# Reading a nanobody interface on a DjlA-type domain

The surface our nanobody covers combines a helical face, a loop and a short strand. It belongs to a co-chaperone DjlA N-terminal domain-containing protein from Betaproteobacteria. Every structure and binding change here is computed, with nothing measured.

The target: MMRPYPPNSAEAIARLLAMFLVTDGEMDHHEIEALEELNAYEVLGLGRKQFMDVLISYCDDISDEADEQDGTIHLIDKQRIDNLLTDVTDRSRRILACALAIDVTKSDGQISDPEMALLRYMMDSWEITLEDIENEFVRQ

The starting nanobody: QVQLVESGGGLVQPGGRLRLSCAASGFTSTPFLMQWYRQSPGTERELVAAIVIGDGYTDYGDSVKGRFTISRDNAKTTVYLEMNSLKPEDTATYYCSAVSDDIMYWGRGTQVTVSS

Computed backbone of the complex, before any changes:
């Protein structure tokens, strides 16, 4: 059972980023360091400790869900993704979330197939294009 | 084959100390997060401690904060739980958990009993 966060909150966006961190294990610690190097905490208005708490809480909130795979729990599924996407309704916050997800997943120069699929799904669901992100981010 | 093997459980007196170990093997990439959970009969499973493997960031459940310490070895394949000042309330089966590639894996658990 996922704990609630206020819509458009730093925690709601951070939880979406946590999904990306758990998707591909080889990039997880580099992705965390990339968030700090990109000033993501300042941009979100959320400290490093609070981000780590959101990440651990995401895994904990899912840990008691029923599994169909004999003792394993899949942390990513479409219903969960859809529910988390409803927590961010403001278009500028959606663009920010997409931009941060791109930066985190590209931190070592490669995006895994699962990460790319998740990113594309998120952008498609919110009707946000790479052009939208470039226009918003480049101007800054 | 992914495997998580807990060890170090046992019977201990109140105020005593134990060290649990969890050895991870069979992962294609280093787990992102490793955790200790515990469960007593008739209760829900409770997060005890967590460590983000690459970063070393740690967090603890409120009931164990200050008494328990999670750590990892240099190879990042084994995590430990140092349990100090043990109380009867700490009696539970302790499970190791690891997150890798969007899957949460569980060990079989090790029993810790703190006799009053």
């Amino acid at each position: 059972m996922m704990r609630p966060y206020p819509p458009n909150s730093a925690e709601a966006i951070a939880r979406l980023l946590a999904m990306f961190l758990v998707t591909d294990g080889e990039m997880d610690h580099h992705e965390i360091e990339a968030l700090e190097e990109l000033n993501a905490y300042e941009v979100l208005g959320l400290g490093r400790k609070q981000f780590m708490d959101v990440l651990i809480s995401y895994c904990d909130d899912i840990s008691d869900e029923a599994d169909e795979q004999d003792g394993t729990i899949h942390l990513i599924d479409k219903q969960r993704i859809d529910n988390l996407l409803t927590d961010v309704t403001d278009r500028s916050r959606r663009i920010l979330a997409c931009a941060l997800a791109i930066d985190v997943t590209k931190s070592d120069g490669q995006i895994s197939d699962p990460e790319m699929a998740l990113l594309r799904y998120m952008m498609d669901s919110w009707e946000i294009t790479l052009e939208d992100i470039e226009n918003e981010f480049v101007r800054q | 084959q992914v495997q998580l093997v807990e060890s170090g459980g046992g019977l201990v007196q109140p105020g005593g100390r134990l060290r649990l170990s969890c050895a991870a093997s069979g992962f294609t990439s280093t787990p992102f997060l490793m955790q200790w959970y515990r469960q007593s009969p008739g209760t829900e499973r409770e997060l005890v401690a967590a460590i983000v493997i690459g970063d070393g960031y740690t967090d603890y459940g409120d009931s164990v904060k200050g008494r328990f310490t999670i750590s990892r070895d240099n190879a990042k394949t084994t995590v430990y739980l140092e349990m100090n000042s043990l109380k009867p309330e700490d009696t539970a089966t302790y499970y190791c958990s690891a997150v890798s590639d969007d899957i949460m894996y569980w060990g079989r658990g090790t029993q810790v009993t703190v006799s009053s």

Numbering is sequential along each chain, not by an antibody scheme. The binder's CDR1 lies near the target's E26 loop, CDR2 meets the helix carrying M52, and CDR3 follows the T72–H74 strand. Each round makes a mutation in the template, the best design so far.

## Across the three binding loops

Can you tell me whether D55→L in CDR2 damages the interface? No, predicted binding holds, and the template stays. Aspartate forms a salt bridge with target R48 and touches M52. Leucine gives up the bridge but contacts target H29, I32 and M52, so added packing may offset the lost charge pair.

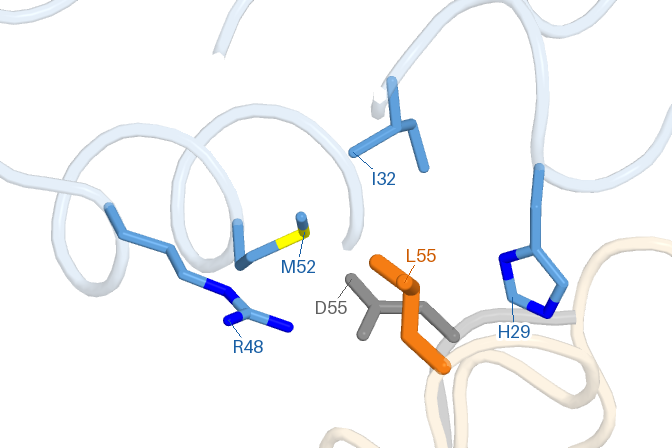
D55→L, with the old side chain gray, the new one orange, and target H29, I32, R48 and M52 blue. In every panel, a dashed line is a polar contact in that particular model; the discussion ignores those that don't recur across predictions.

Does S29→G in CDR1 leave affinity intact? Yes, computed affinity is about the same, and we keep serine. It rests against target E26, whereas glycine makes no lasting contact, which suggests that this touch contributes little.

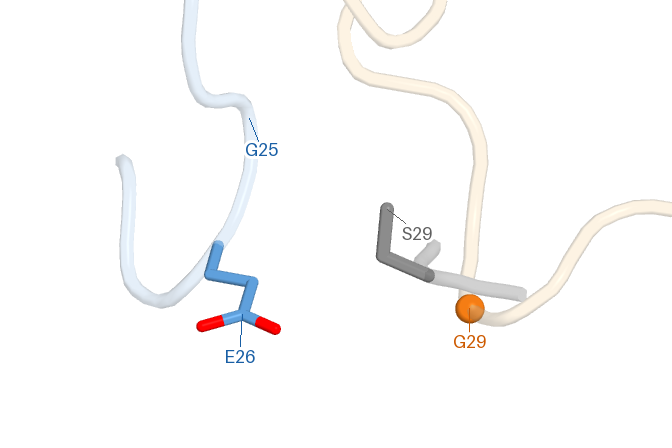
S29→G beside target G25 and E26.

How would you describe the impact of Y105→H in CDR3? Negligible, by prediction, so tyrosine stays. Its ring lies against target T72, which the smaller histidine only grazes. Close packing here seems dispensable.

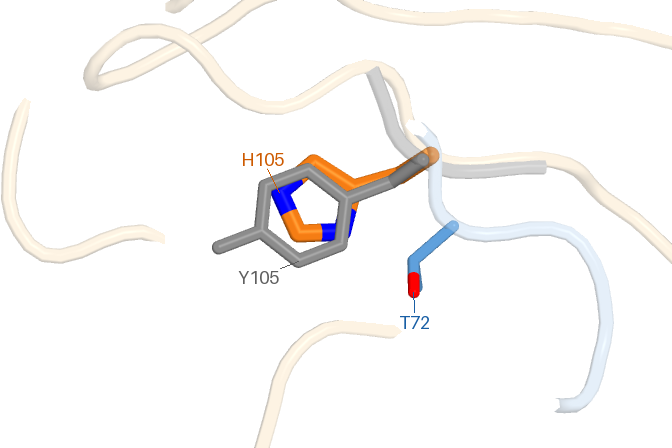
Y105→H beside target T72.

Would dropping D102→G in CDR3 mean missing a better binder? Yes, it is predicted to bind better, and it becomes the template. Both residues make backbone hydrogen bonds with target V22 and L75, but glycine loses aspartate's contact with I76. Elsewhere, binder D55 gains contact with target I32, and binder Y37 loses its hydrogen bond to target S63.

These contacts do not readily explain the gain. Perhaps glycine lets the backbone bond with less strain, or spares a charge from sitting among hydrophobic side chains.

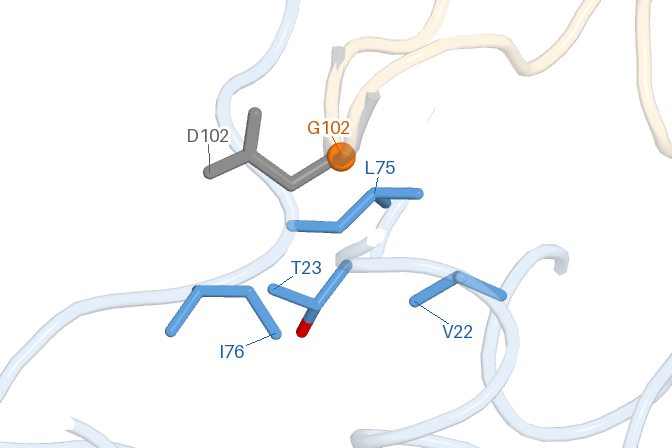
D102→G among target V22, T23, L75 and I76.

Does the neighboring mutation I103→T harm the interface? No, binding is expected to hold, and the template is unchanged. Isoleucine spans target T72 and H74, while the smaller, more polar threonine keeps only T72. Binder V99 also gains contact with target C59, which may compensate.

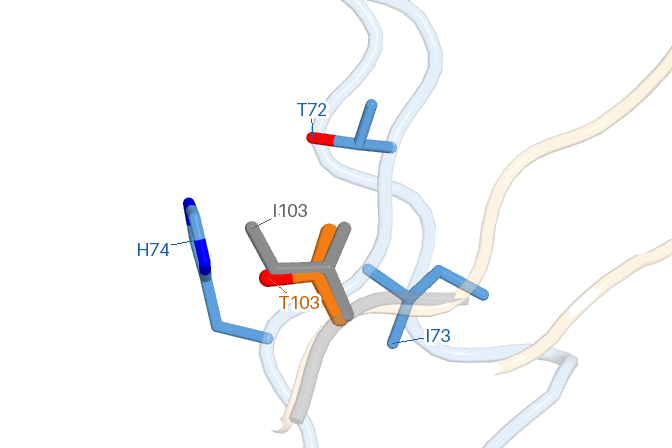
I103→T along target T72, I73 and H74.

## The M52 helix and the E26 loop

Does affinity survive Y57→R in CDR2? No, predicted affinity drops sharply, and we keep tyrosine. It lies across target K49, M52 and I56 and hydrogen-bonds to D53. Arginine retains target M52, forms a salt bridge with D53 and bonds to the backbone of K49. However, it loses I56 and brings positive charge close to target R48 and K49. Repulsion and poorer packing plausibly outweigh the new bridge.

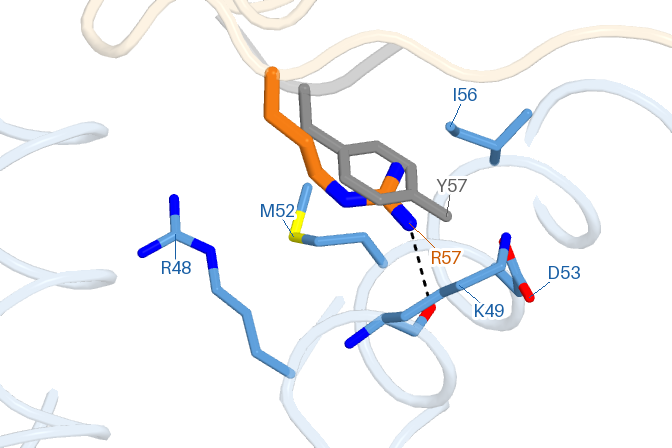
Y57→R against target R48, K49, M52, D53 and I56.

What impact would you expect from S29→Y in CDR1? Very little, in the model, so serine remains. Tyrosine extends serine's contact with target E26 to G25 and adds a hydrogen bond to E26. With glycine also tolerated, this position appears to have little influence.

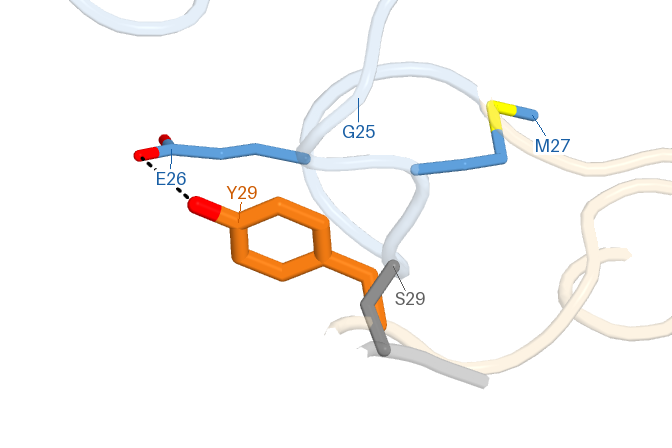
S29→Y beside target G25, E26 and M27.

Would we miss a better binder by passing over V52→W in CDR2? No, computed binding declines steeply, and valine stays. Valine only brushes target M52. The tryptophan variant cannot be placed reliably on the target, so its contacts are unknown. The large indole may simply not fit, since light contact need not mean spare room.

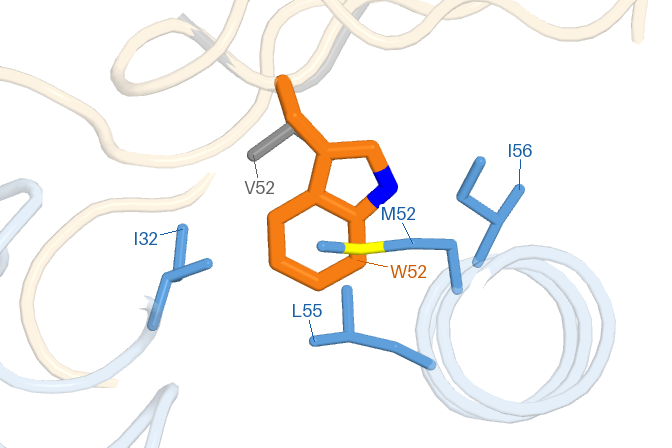
V52→W laid onto the earlier design's pose, with target I32, M52, L55 and I56.

Can you say whether Y57→F damages the interface? No, modelled binding holds, though the template keeps tyrosine. Phenylalanine loses the hydrogen bond to target D53 but preserves packing against K49, M52 and I56. The backbone of binder G54 also gains a hydrogen bond to target H29. The ring seems to matter more than its hydroxyl.

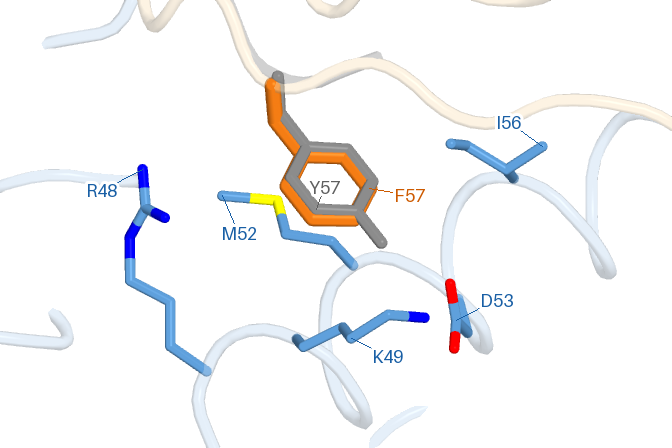
Y57→F against target R48, K49, M52, D53 and I56.

Is affinity intact after D59→S in CDR2? Yes, it is predicted to be much the same, and aspartate stays. Aspartate sits near the like charge of target D53, while serine only skims D53 and I56. Removing that pairing brings no clear benefit, so the repulsion is probably mild.

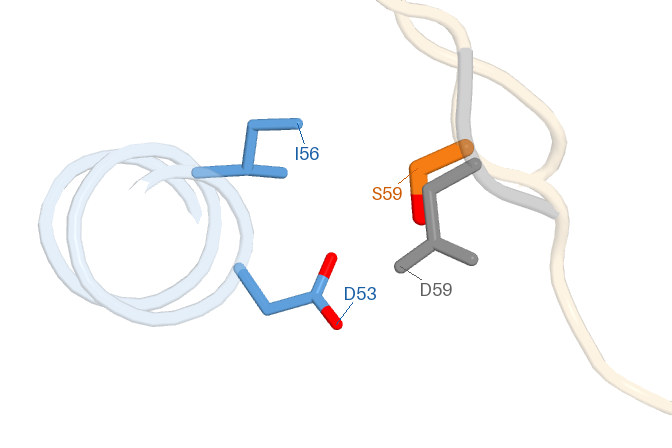
D59→S near target D53 and I56.

How would you judge the effect of Y57→V? Negative, by prediction, so tyrosine stays again. Valine keeps contact with target M52 but loses K49, I56 and the hydrogen bond to D53. Set beside phenylalanine and arginine, it suggests that this site needs a broad, uncharged side chain, and that hydrophobicity alone is insufficient.

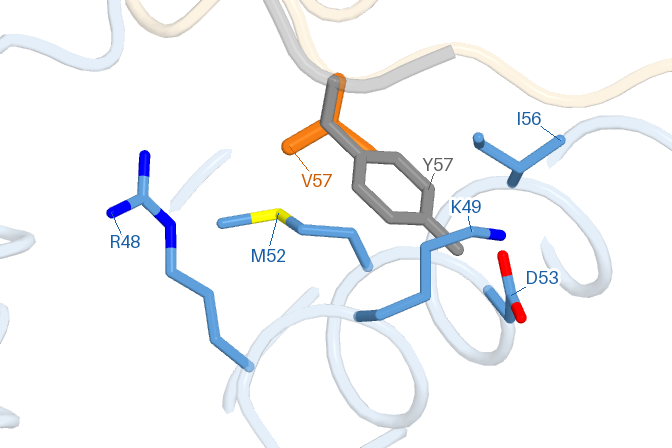
Y57→V with target R48, K49, M52, D53 and I56.

## The target's strand and loop

If we leave out I103→V in CDR3, do we lose a better binder? No, it is expected to bind about equally, and isoleucine remains. Like threonine, valine keeps target T72 and loses H74, while binder V99 gains target C59. Polar and nonpolar side chains of similar shape thus fare alike here.

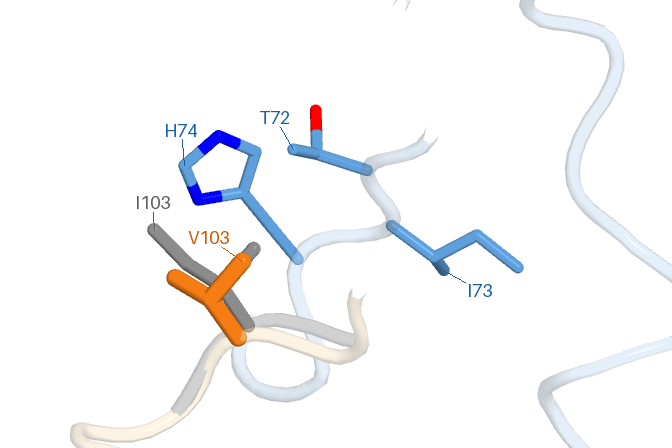
I103→V along target T72, I73 and H74.

Would you say G54→R in CDR2 hurts the interface? No, computed binding holds, and we keep glycine. Glycine has no steady partner in the template, whereas arginine reaches target D28. Despite their opposite charges, they touch without forming a salt bridge, which may explain the lack of gain.

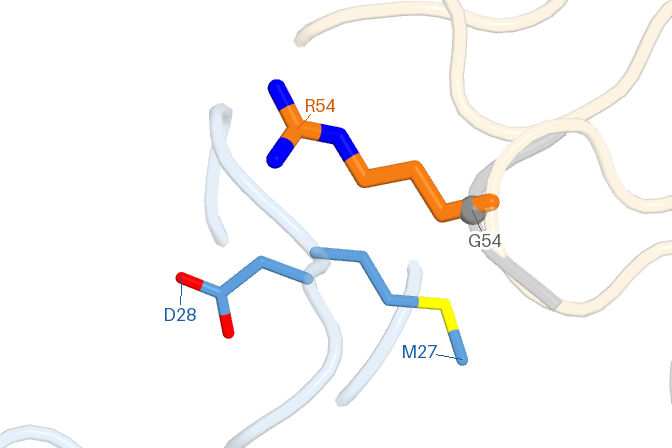
G54→R near target M27 and D28.

Does F32→L in CDR1 leave affinity where it is? No, predicted affinity actually rises, and this mutation joins D102→G in the template. Phenylalanine contacts target V22, M27 and L55. Leucine keeps these, adds L21 and makes a backbone-to-backbone hydrogen bond with target G25. Binder V52 also settles against target M52, and binder V99 against target C59. The smaller, branched side chain may fit this hydrophobic patch better and let the loops draw closer.

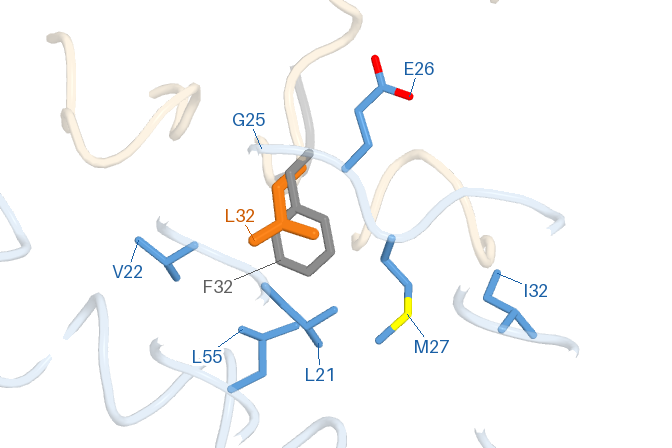
F32→L among target L21, V22, G25, M27, I32 and L55.

How would you describe the effect of D101→G in CDR3? Negligible, according to the prediction, so aspartate stays. Both residues only graze the target from V22 to G25. The swap that helps at binder position 102 does little here, perhaps because this position is so loosely engaged.

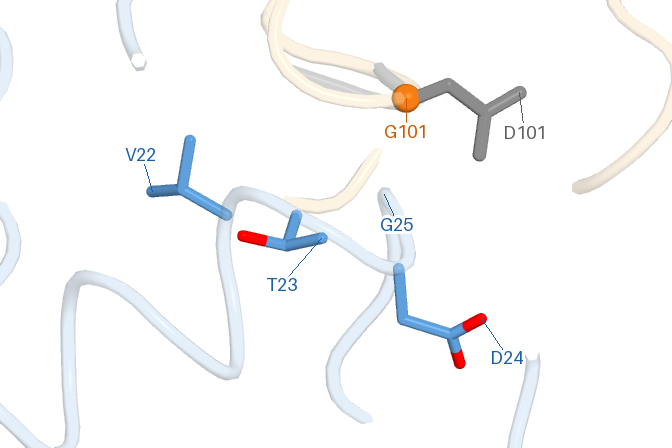
D101→G beside target V22, T23, D24 and G25.

## The whole interface

The best design is D102→G + F32→L. It is predicted to bind far better than the starting nanobody, and its interface is modelled with confidence.

Its sequence: QVQLVESGGGLVQPGGRLRLSCAASGFTSTPLLMQWYRQSPGTERELVAAIVIGDGYTDYGDSVKGRFTISRDNAKTTVYLEMNSLKPEDTATYYCSAVSDGIMYWGRGTQVTVSS

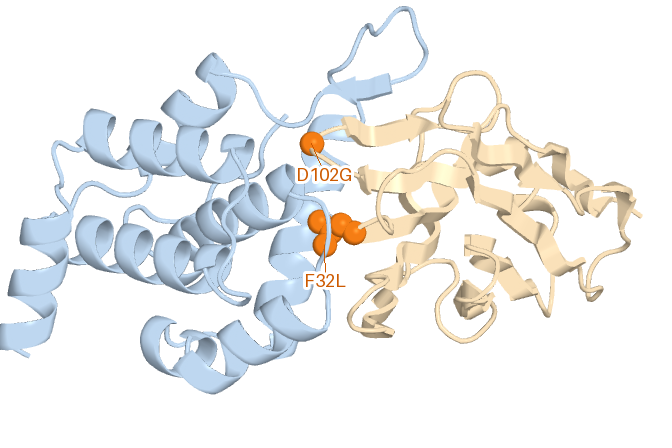
The final complex, with the target pale blue, the binder pale orange and the mutated positions as orange spheres.

So what does this target want? The predictions favor leucine at binder position 32, against target L21, V22, M27 and L55, and glycine at 102, whose backbone bonds to target V22 and L75. At binder position 57 they favor an aromatic ring, tyrosine or phenylalanine, across target K49, M52 and I56.

Binder M104 and W106 also pack around target S63 and I73, and binder Y37 hydrogen-bonds to target D60, but no round tests alternatives there. Binder positions 29, 54, 55, 59, 101, 103 and 105 tolerate the mutations tried without clear gain.

The predictions argue against tryptophan at binder position 52, and against arginine or valine at 57. Along that target helix, they favor a compact side chain at the first position and a broad, neutral ring at the second.